# Swapping side chains on a minibinder for DnaJ

The target is the chaperone protein DnaJ from environmental samples, possibly just one domain of it: MSAKRDYYEVLGISKDTQINEIKSQYRKLALKFHPDRNKSSEAAEHFKEISEAYAVLSDTKNVSFMINTVMLA

The starting design is an 83-residue minibinder: SNSNISPSNKIVIKIVIKIIKPLKKILIKLAKKRQKVVDELVKGRGSKGREEKLEEIERLKEKILGTIKRIMILQIILKKLKQ

This is the structural model for those sequences.
Amino acid sequence: MSAKRDYYEVLGISKDTQINEIKSQYRKLALKFHPDRNKSSEAAEHFKEISEAYAVLSDTKNVSFMINTVMLA
Amino acid sequence: SNSNISPSNKIVIKIVIKIIKPLKKILIKLAKKRQKVVDELVKGRGSKGREEKLEEIERLKEKILGTIKRIMILQIILKKLKQ
């Protein structure tokens, strides 16, 4: 029915956001929606969404960095 | 310096460079393939096959890292041969 928000929208970042800033934004949102601090079902779903978005986007940035390192050498 | 490289080292340098070139082409191809799957996953469209896409980006990452490792080893060898 409804499409899931894209990972950039879930984290409130842009495609050009640097890895440090992606990590910082993830930490901010993870604290806000952490199940220990926020027991709502909405928070639990948001926490899953931000965790997946961070995992995929941060990994993608790290892989791209490693590729560029050997291409430029 | 380049002028001080032994004749035998100059031959090996040419061979190693010839090996590195196709590895870099393979790396680009793998990177493009992986990025395509990542783009589909990022947008959340076609939630069907989400787990398969996550598995695919991991499998492609393993191939990319293996190719990077091979290139890095050859680049270290080149640096030593040029000393």

Two binder helices lie across the site. At one end, target V63, M66, I67, V70 and M71 form a greasy helical surface. At the other sit target Y7, Y8 and V56, with acidic E52 nearby and D59 toward the middle.

None of these binders has been made or tested, so every structure and binding effect is a prediction. In each round, a script applies several swaps together to the current lead, the best design so far.

## Round 1: L27→M, R34→Q, Q35→Y, R50→V

What's the verdict on these swaps?

Result: Unfavourable, with far weaker predicted binding than the starting design.

Binder R34 and R50 form salt bridges with target D59 and E52, which neutral replacements cannot keep. Binder L27 rests against target I67, while Q35 only grazes target T60. The lost charge pairs may matter, but the variant cannot be placed reliably, so its contacts are unknown.

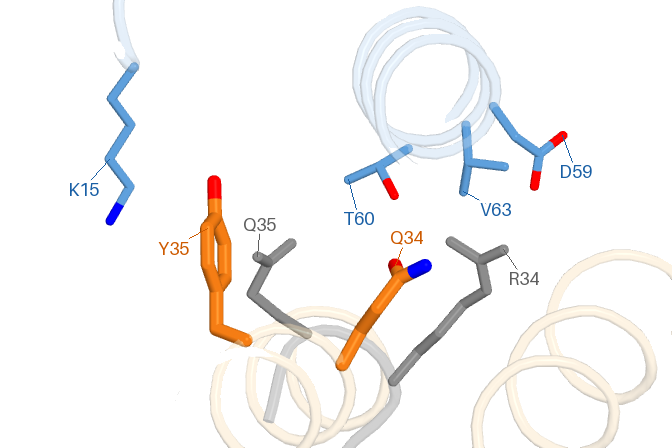
R34→Q and Q35→Y overlaid on the earlier pose, with old side chains gray, new ones orange, and target K15, D59, T60 and V63 blue. Here and below, any dashes link polar atoms that lie close in one sampled model; the text counts only contacts that most of the models share.

## Round 2: A31→G, V42→L, K61→W, I68→L

What's the binding outcome of this set?

Result: A large predicted reduction.

Binder V42 nestles against target Y7 and Y8, its backbone hydrogen-bonded to Y7's, and leucine may crowd that fit. Tryptophan forfeits K61's salt bridge to target D59. Near target I67, glycine could loosen the binder's first helix, and I68→L reshapes a hydrophobic contact. No dependable bound structure emerges to distinguish these possibilities.

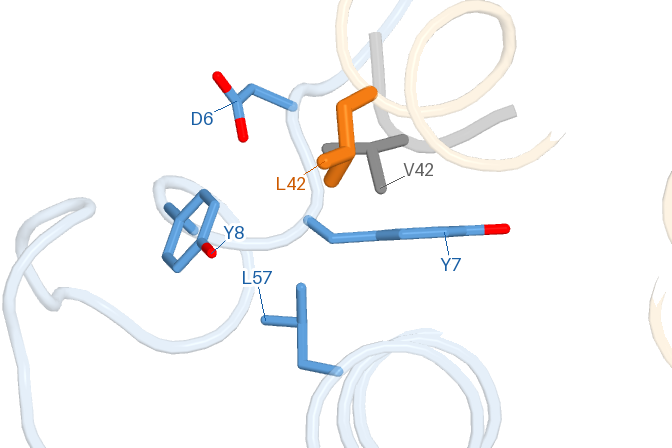
V42→L beside target D6, Y7, Y8 and L57.

## Round 3: R50→M, L54→E, E58→K, Q75→D

Do these second-helix swaps strengthen binding?

Result: No, predicted binding gets far weaker.

E58→K could relieve repulsion from target D59. However, R50→M gives up the salt bridge to target E52, L54→E puts charge near greasy target V56, and aspartate cannot donate Q75's hydrogen bond to the backbone of target V70. The variant's actual placement is uncertain.

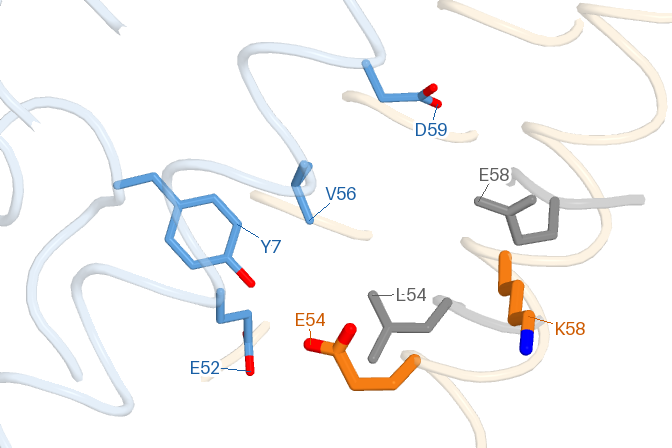
E58→K and L54→E overlaid on the earlier pose, near target Y7, E52, V56 and D59.

## Round 4: V42→L, K61→M, I64→W, M72→S

What's the verdict on this combination?

Result: Unfavourable, with much weaker modelled binding.

Again, binder V42 grows and K61 loses its charge. Tryptophan may also be too bulky where I64 meets target V63 and I67, and serine offers target V70 less surface than M72. Without a trustworthy complex, these remain inferences.

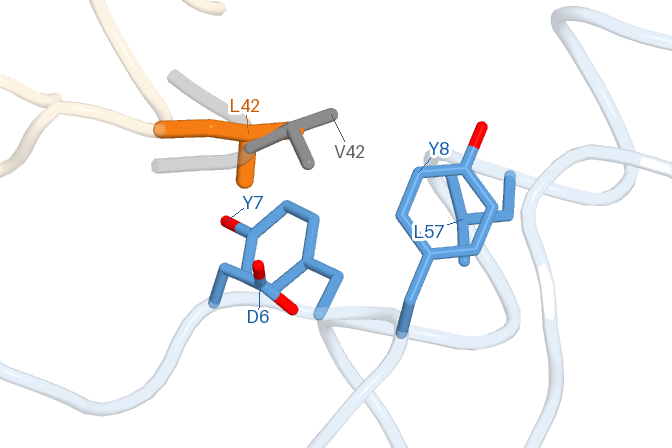
V42→L overlaid on the earlier pose, beside target D6, Y7, Y8 and L57.

## Round 5: L27→F, L41→G, V42→M, M72→Q

How does binding come out here?

Result: It is predicted to fall sharply.

Binder L41 covers target Y7 and V56, and glycine removes that side chain just as neighbouring V42 lengthens. The other swaps alter contacts with target I67 and V70. Disturbing both ends of the site may be why no clear binding arrangement appears.

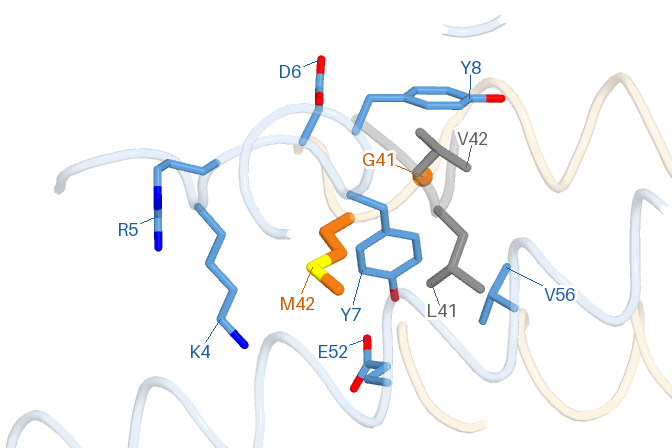
V42→M and L41→G overlaid on the earlier pose, near target Y7, Y8 and V56.

## Round 6: K24→E, V42→A, K43→A, L54→M

Does this set tighten binding?

Result: No, computed binding is much weaker.

Binder K43 and L54 scarcely reach the target, so suspicion falls on the others. Alanine shrinks V42's surface against target Y7 and Y8, and K24→E reverses a charge beside target M71. The modelled complex is too uncertain to confirm either explanation.

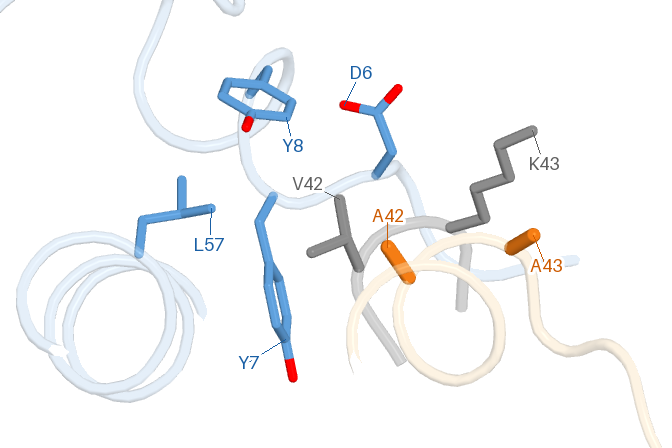
V42→A and K43→A overlaid on the earlier pose, beside target D6, Y7, Y8 and L57.

## Round 7: K43→Y, K48→R, L54→M, M72→A

What's the verdict on these changes?

Result: Favourable. Predicted binding improves, and this variant becomes the current lead.

Where binder K43 only brushes target K4 and D6, tyrosine lies against target D6 and Y8. Its broad ring plausibly extends the interface, though no swap is isolated. Loop residue 48 still makes no lasting contact, M54 grazes target E52 instead of V56, and A72 retains little contact with target V70.

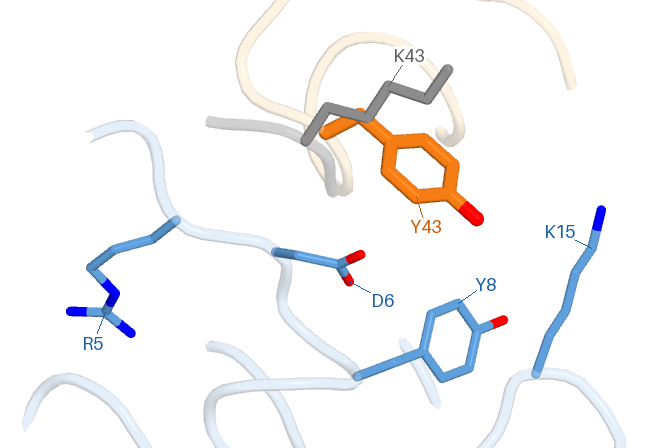
K43→Y beside target R5, D6, Y8 and K15.

## Round 8: L27→Y, I64→L, I71→M, Q75→V

What's the binding outcome of these swaps?

Result: A steep predicted drop from the current lead.

All four face the target's greasy helix: binder L27 meets I67 and M71, I64 meets V63 and I67, and I71 meets V70. The new shapes may fit poorly, and valine cannot make Q75's side-chain hydrogen bond. The variant finds no convincing position.

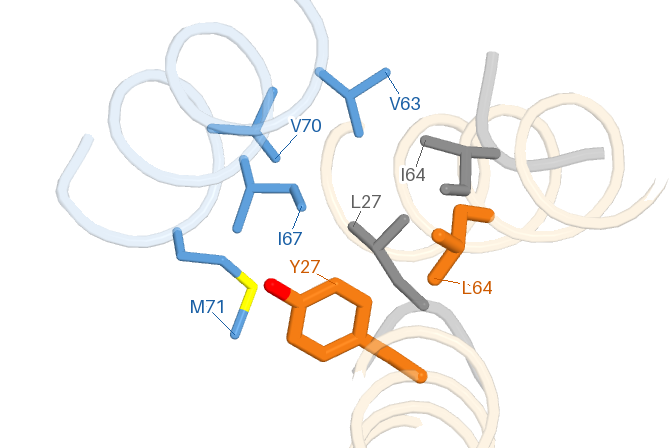
L27→Y and I64→L near target V63, I67, V70 and M71.

## Round 9: L41→E, Y43→I, L65→N, Q75→K

Does this combination strengthen binding?

Result: No, predicted binding gets weaker.

Binder E41 gains a hydrogen bond to target Y7, K75 adds one to the backbone of target A73, and M54 settles against target V56. But E41 loses V56, I43 loses target Y8, and N65 lets go of target M66. The added bonds apparently do not repay the lost packing.

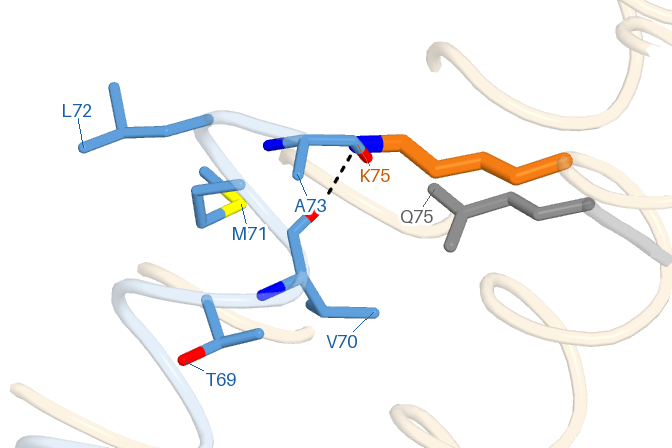
Q75→K beside target residues T69 through A73.

## Round 10: K24→L, V42→T, K61→E, I71→L

What's the verdict on this group?

Result: Unfavourable, with far weaker binding expected.

K61→E replaces attraction to target D59 with likely repulsion, and leucine cannot make K24's hydrogen bond to the backbone of target M71. Threonine keeps V42's shape but brings a hydroxyl toward target Y7, Y8 and L57, while I71→L changes the branching against target V70. The new contacts remain unresolved.

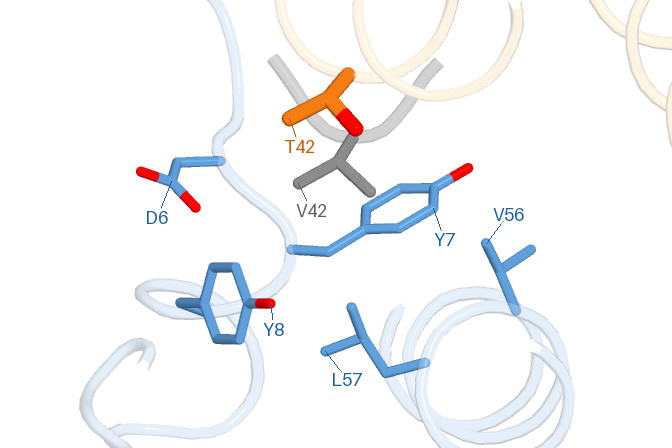
V42→T overlaid on the earlier pose, near target Y7, Y8 and L57.

## Round 11: K24→G, R34→Q, L41→F, L65→N

What happens to binding with these swaps?

Result: A large computed reduction.

The binder gives up K24's hold on target M71, R34's salt bridge to target D59 and L65's greasy surface against target M66. Phenylalanine may also overfill L41's space by target Y7 and V56, though there is no reliable complex to check.

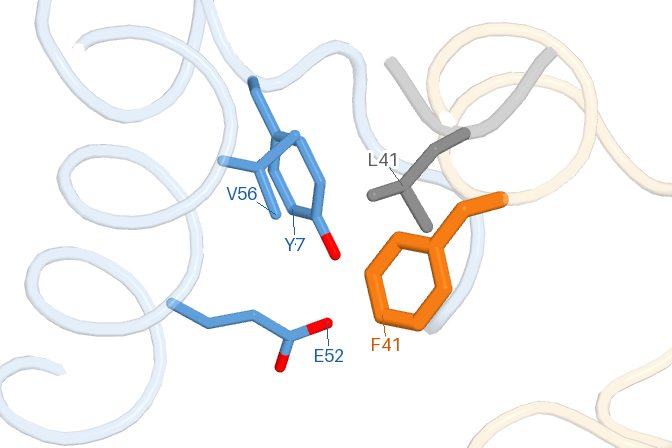
L41→F beside target Y7, E52 and V56.

## Round 12: L27→F, I28→V, V42→I, I68→V

Do these hydrophobic exchanges strengthen binding?

Result: No, modelled binding weakens greatly.

Binder I28 and I68 each lose a carbon against the target's greasy helix, while L27 grows beside target I67 and V42 beside target Y7. Everything stays hydrophobic, yet the binder no longer docks convincingly, suggesting that size and shape matter too.

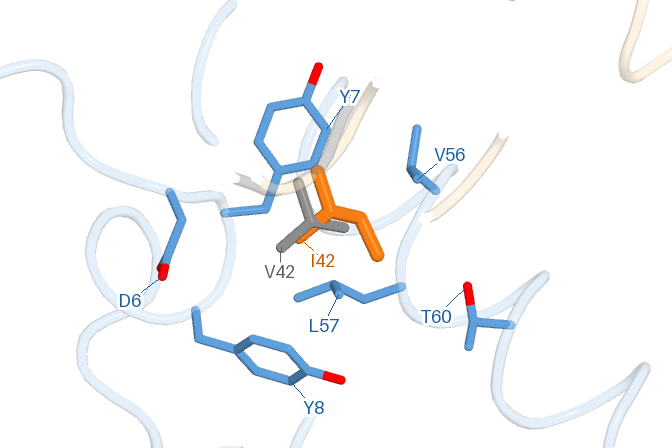
V42→I near target Y7, Y8, V56 and L57.

## Round 13: K24→H, L27→W, L41→I, R45→K

What's the verdict on this set?

Result: Unfavourable, with much weaker predicted binding.

Binder R45 sits in a loop without a regular target partner. Likelier causes are the rings replacing K24 and L27 beside target M71, or L41's altered branching against target Y7 and V56. Where this variant would sit is unclear.

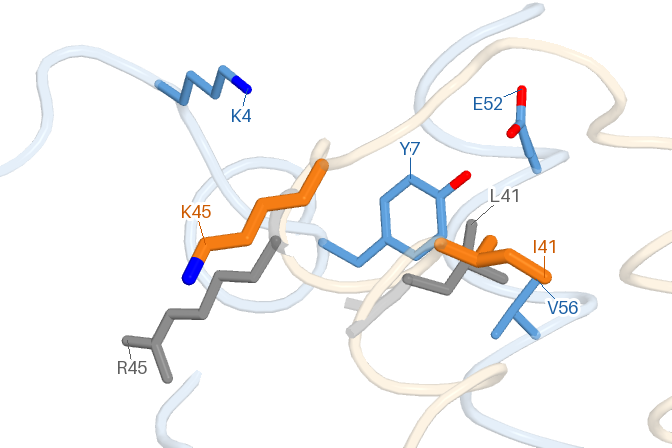
L41→I and R45→K near target K4, Y7, E52 and V56.

## Round 14: R34→Y, R50→K, K53→L, K82→R

What's the binding outcome of these changes?

Result: A predicted improvement, so all four carry forward into the current lead.

Binder Y34 trades the salt bridge with target D59 for packing against target V63. K50 keeps the bridge to target E52 and also lies against that residue. L53 skims target R5, and position 82 stays unengaged. Elsewhere, binder K24 gains a hydrogen bond to the backbone of target V70, and L41 a backbone hydrogen bond with target R5. A closer overall fit may explain the gain.

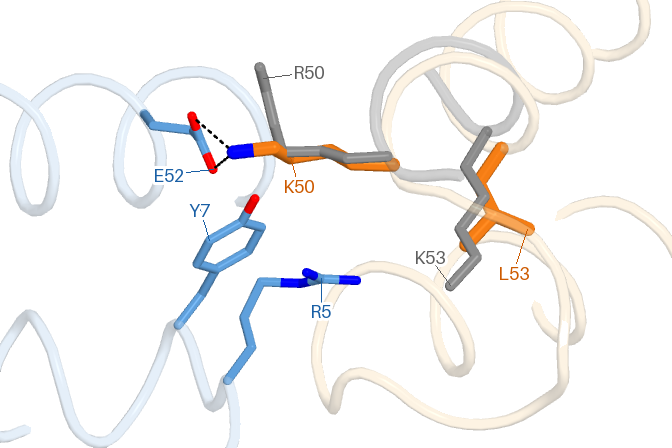
R50→K and K53→L near target R5, Y7 and E52.

## Round 15: E40→D, L41→M, L53→K, K61→R

Do these swaps make binding stronger?

Result: No, it is predicted to weaken.

Binder D40 and K53 lose light contacts with target R5, and M41 loses the backbone hydrogen bond to it. R61 keeps the salt bridge to target D59 but leaves target V63. These losses seem to outweigh binder Y34's new hydrogen bond to D59 and binder E58's separation from that like charge.

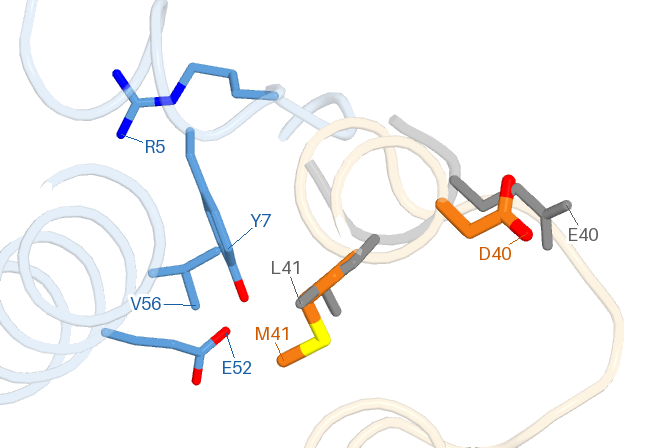
L41→M and E40→D near target R5, Y7, E52 and V56.

## Round 16: K24→E, L27→F, Y34→H, L53→I

What's the verdict on these replacements?

Result: Unfavourable, with far weaker computed binding.

Binder K24 hydrogen-bonds to the backbone of target V70, M71 and A73, and glutamate cannot act as that donor. Phenylalanine may crowd target I67 and M71, histidine offers target V63 a smaller ring, and L53 has little contact to lose. No credible placement emerges to separate these effects.

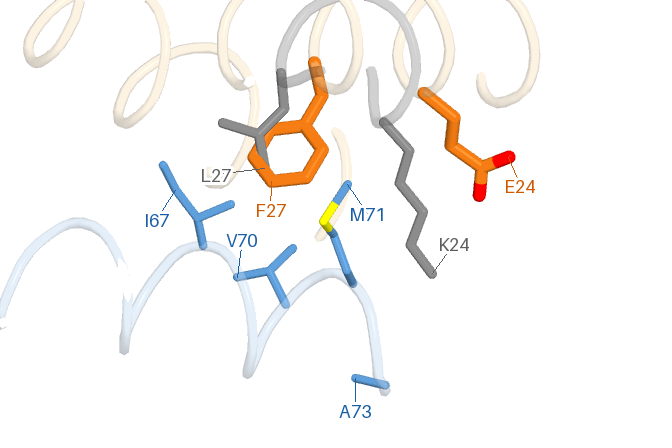
L27→F and K24→E near target I67, V70, M71 and A73.

## The best design

The round 14 design is the best overall, with far better predicted binding than the start. It carries R34→Y, K43→Y, K48→R, R50→K, K53→L, L54→M, M72→A and K82→R.

Its sequence is: SNSNISPSNKIVIKIVIKIIKPLKKILIKLAKKYQKVVDELVYGRGSRGKEELMEEIERLKEKILGTIKRIAILQIILKKLRQ

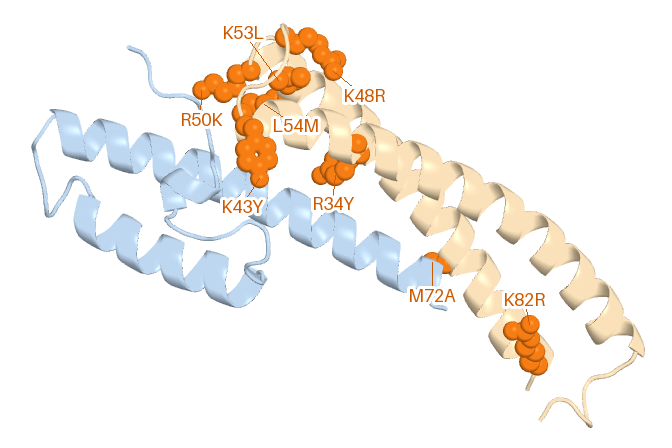
The final complex, with the target pale blue, the binder pale orange and changed side chains as orange spheres.

## What this target wants

Because swaps always come in groups, preferences at single positions are inferences. Around target Y7 and Y8, the predictions favour binder L41 and V42, which combine aliphatic packing with backbone hydrogen bonds, plus aromatic Y43. Along the greasy helix, they favour aliphatic binder residues L27, I28, I64, L65, I68 and I71, with Y34 against target V63.

They also favour binder lysines at 50 and 61, facing target E52 and D59, and hydrogen-bond donors K24 and Q75 at the target's C-terminal backbone. Binder R34's salt bridge and M72's bulk appear dispensable.

The predictions argue against resizing V42, putting rings at 27, removing the positive charge at 24, 50 or 61, and trading hydrophobic packing for polar side chains. Even conservative swaps deserve caution, since every variant that changes K24, L27, L41, V42 or K61 is predicted to bind more weakly.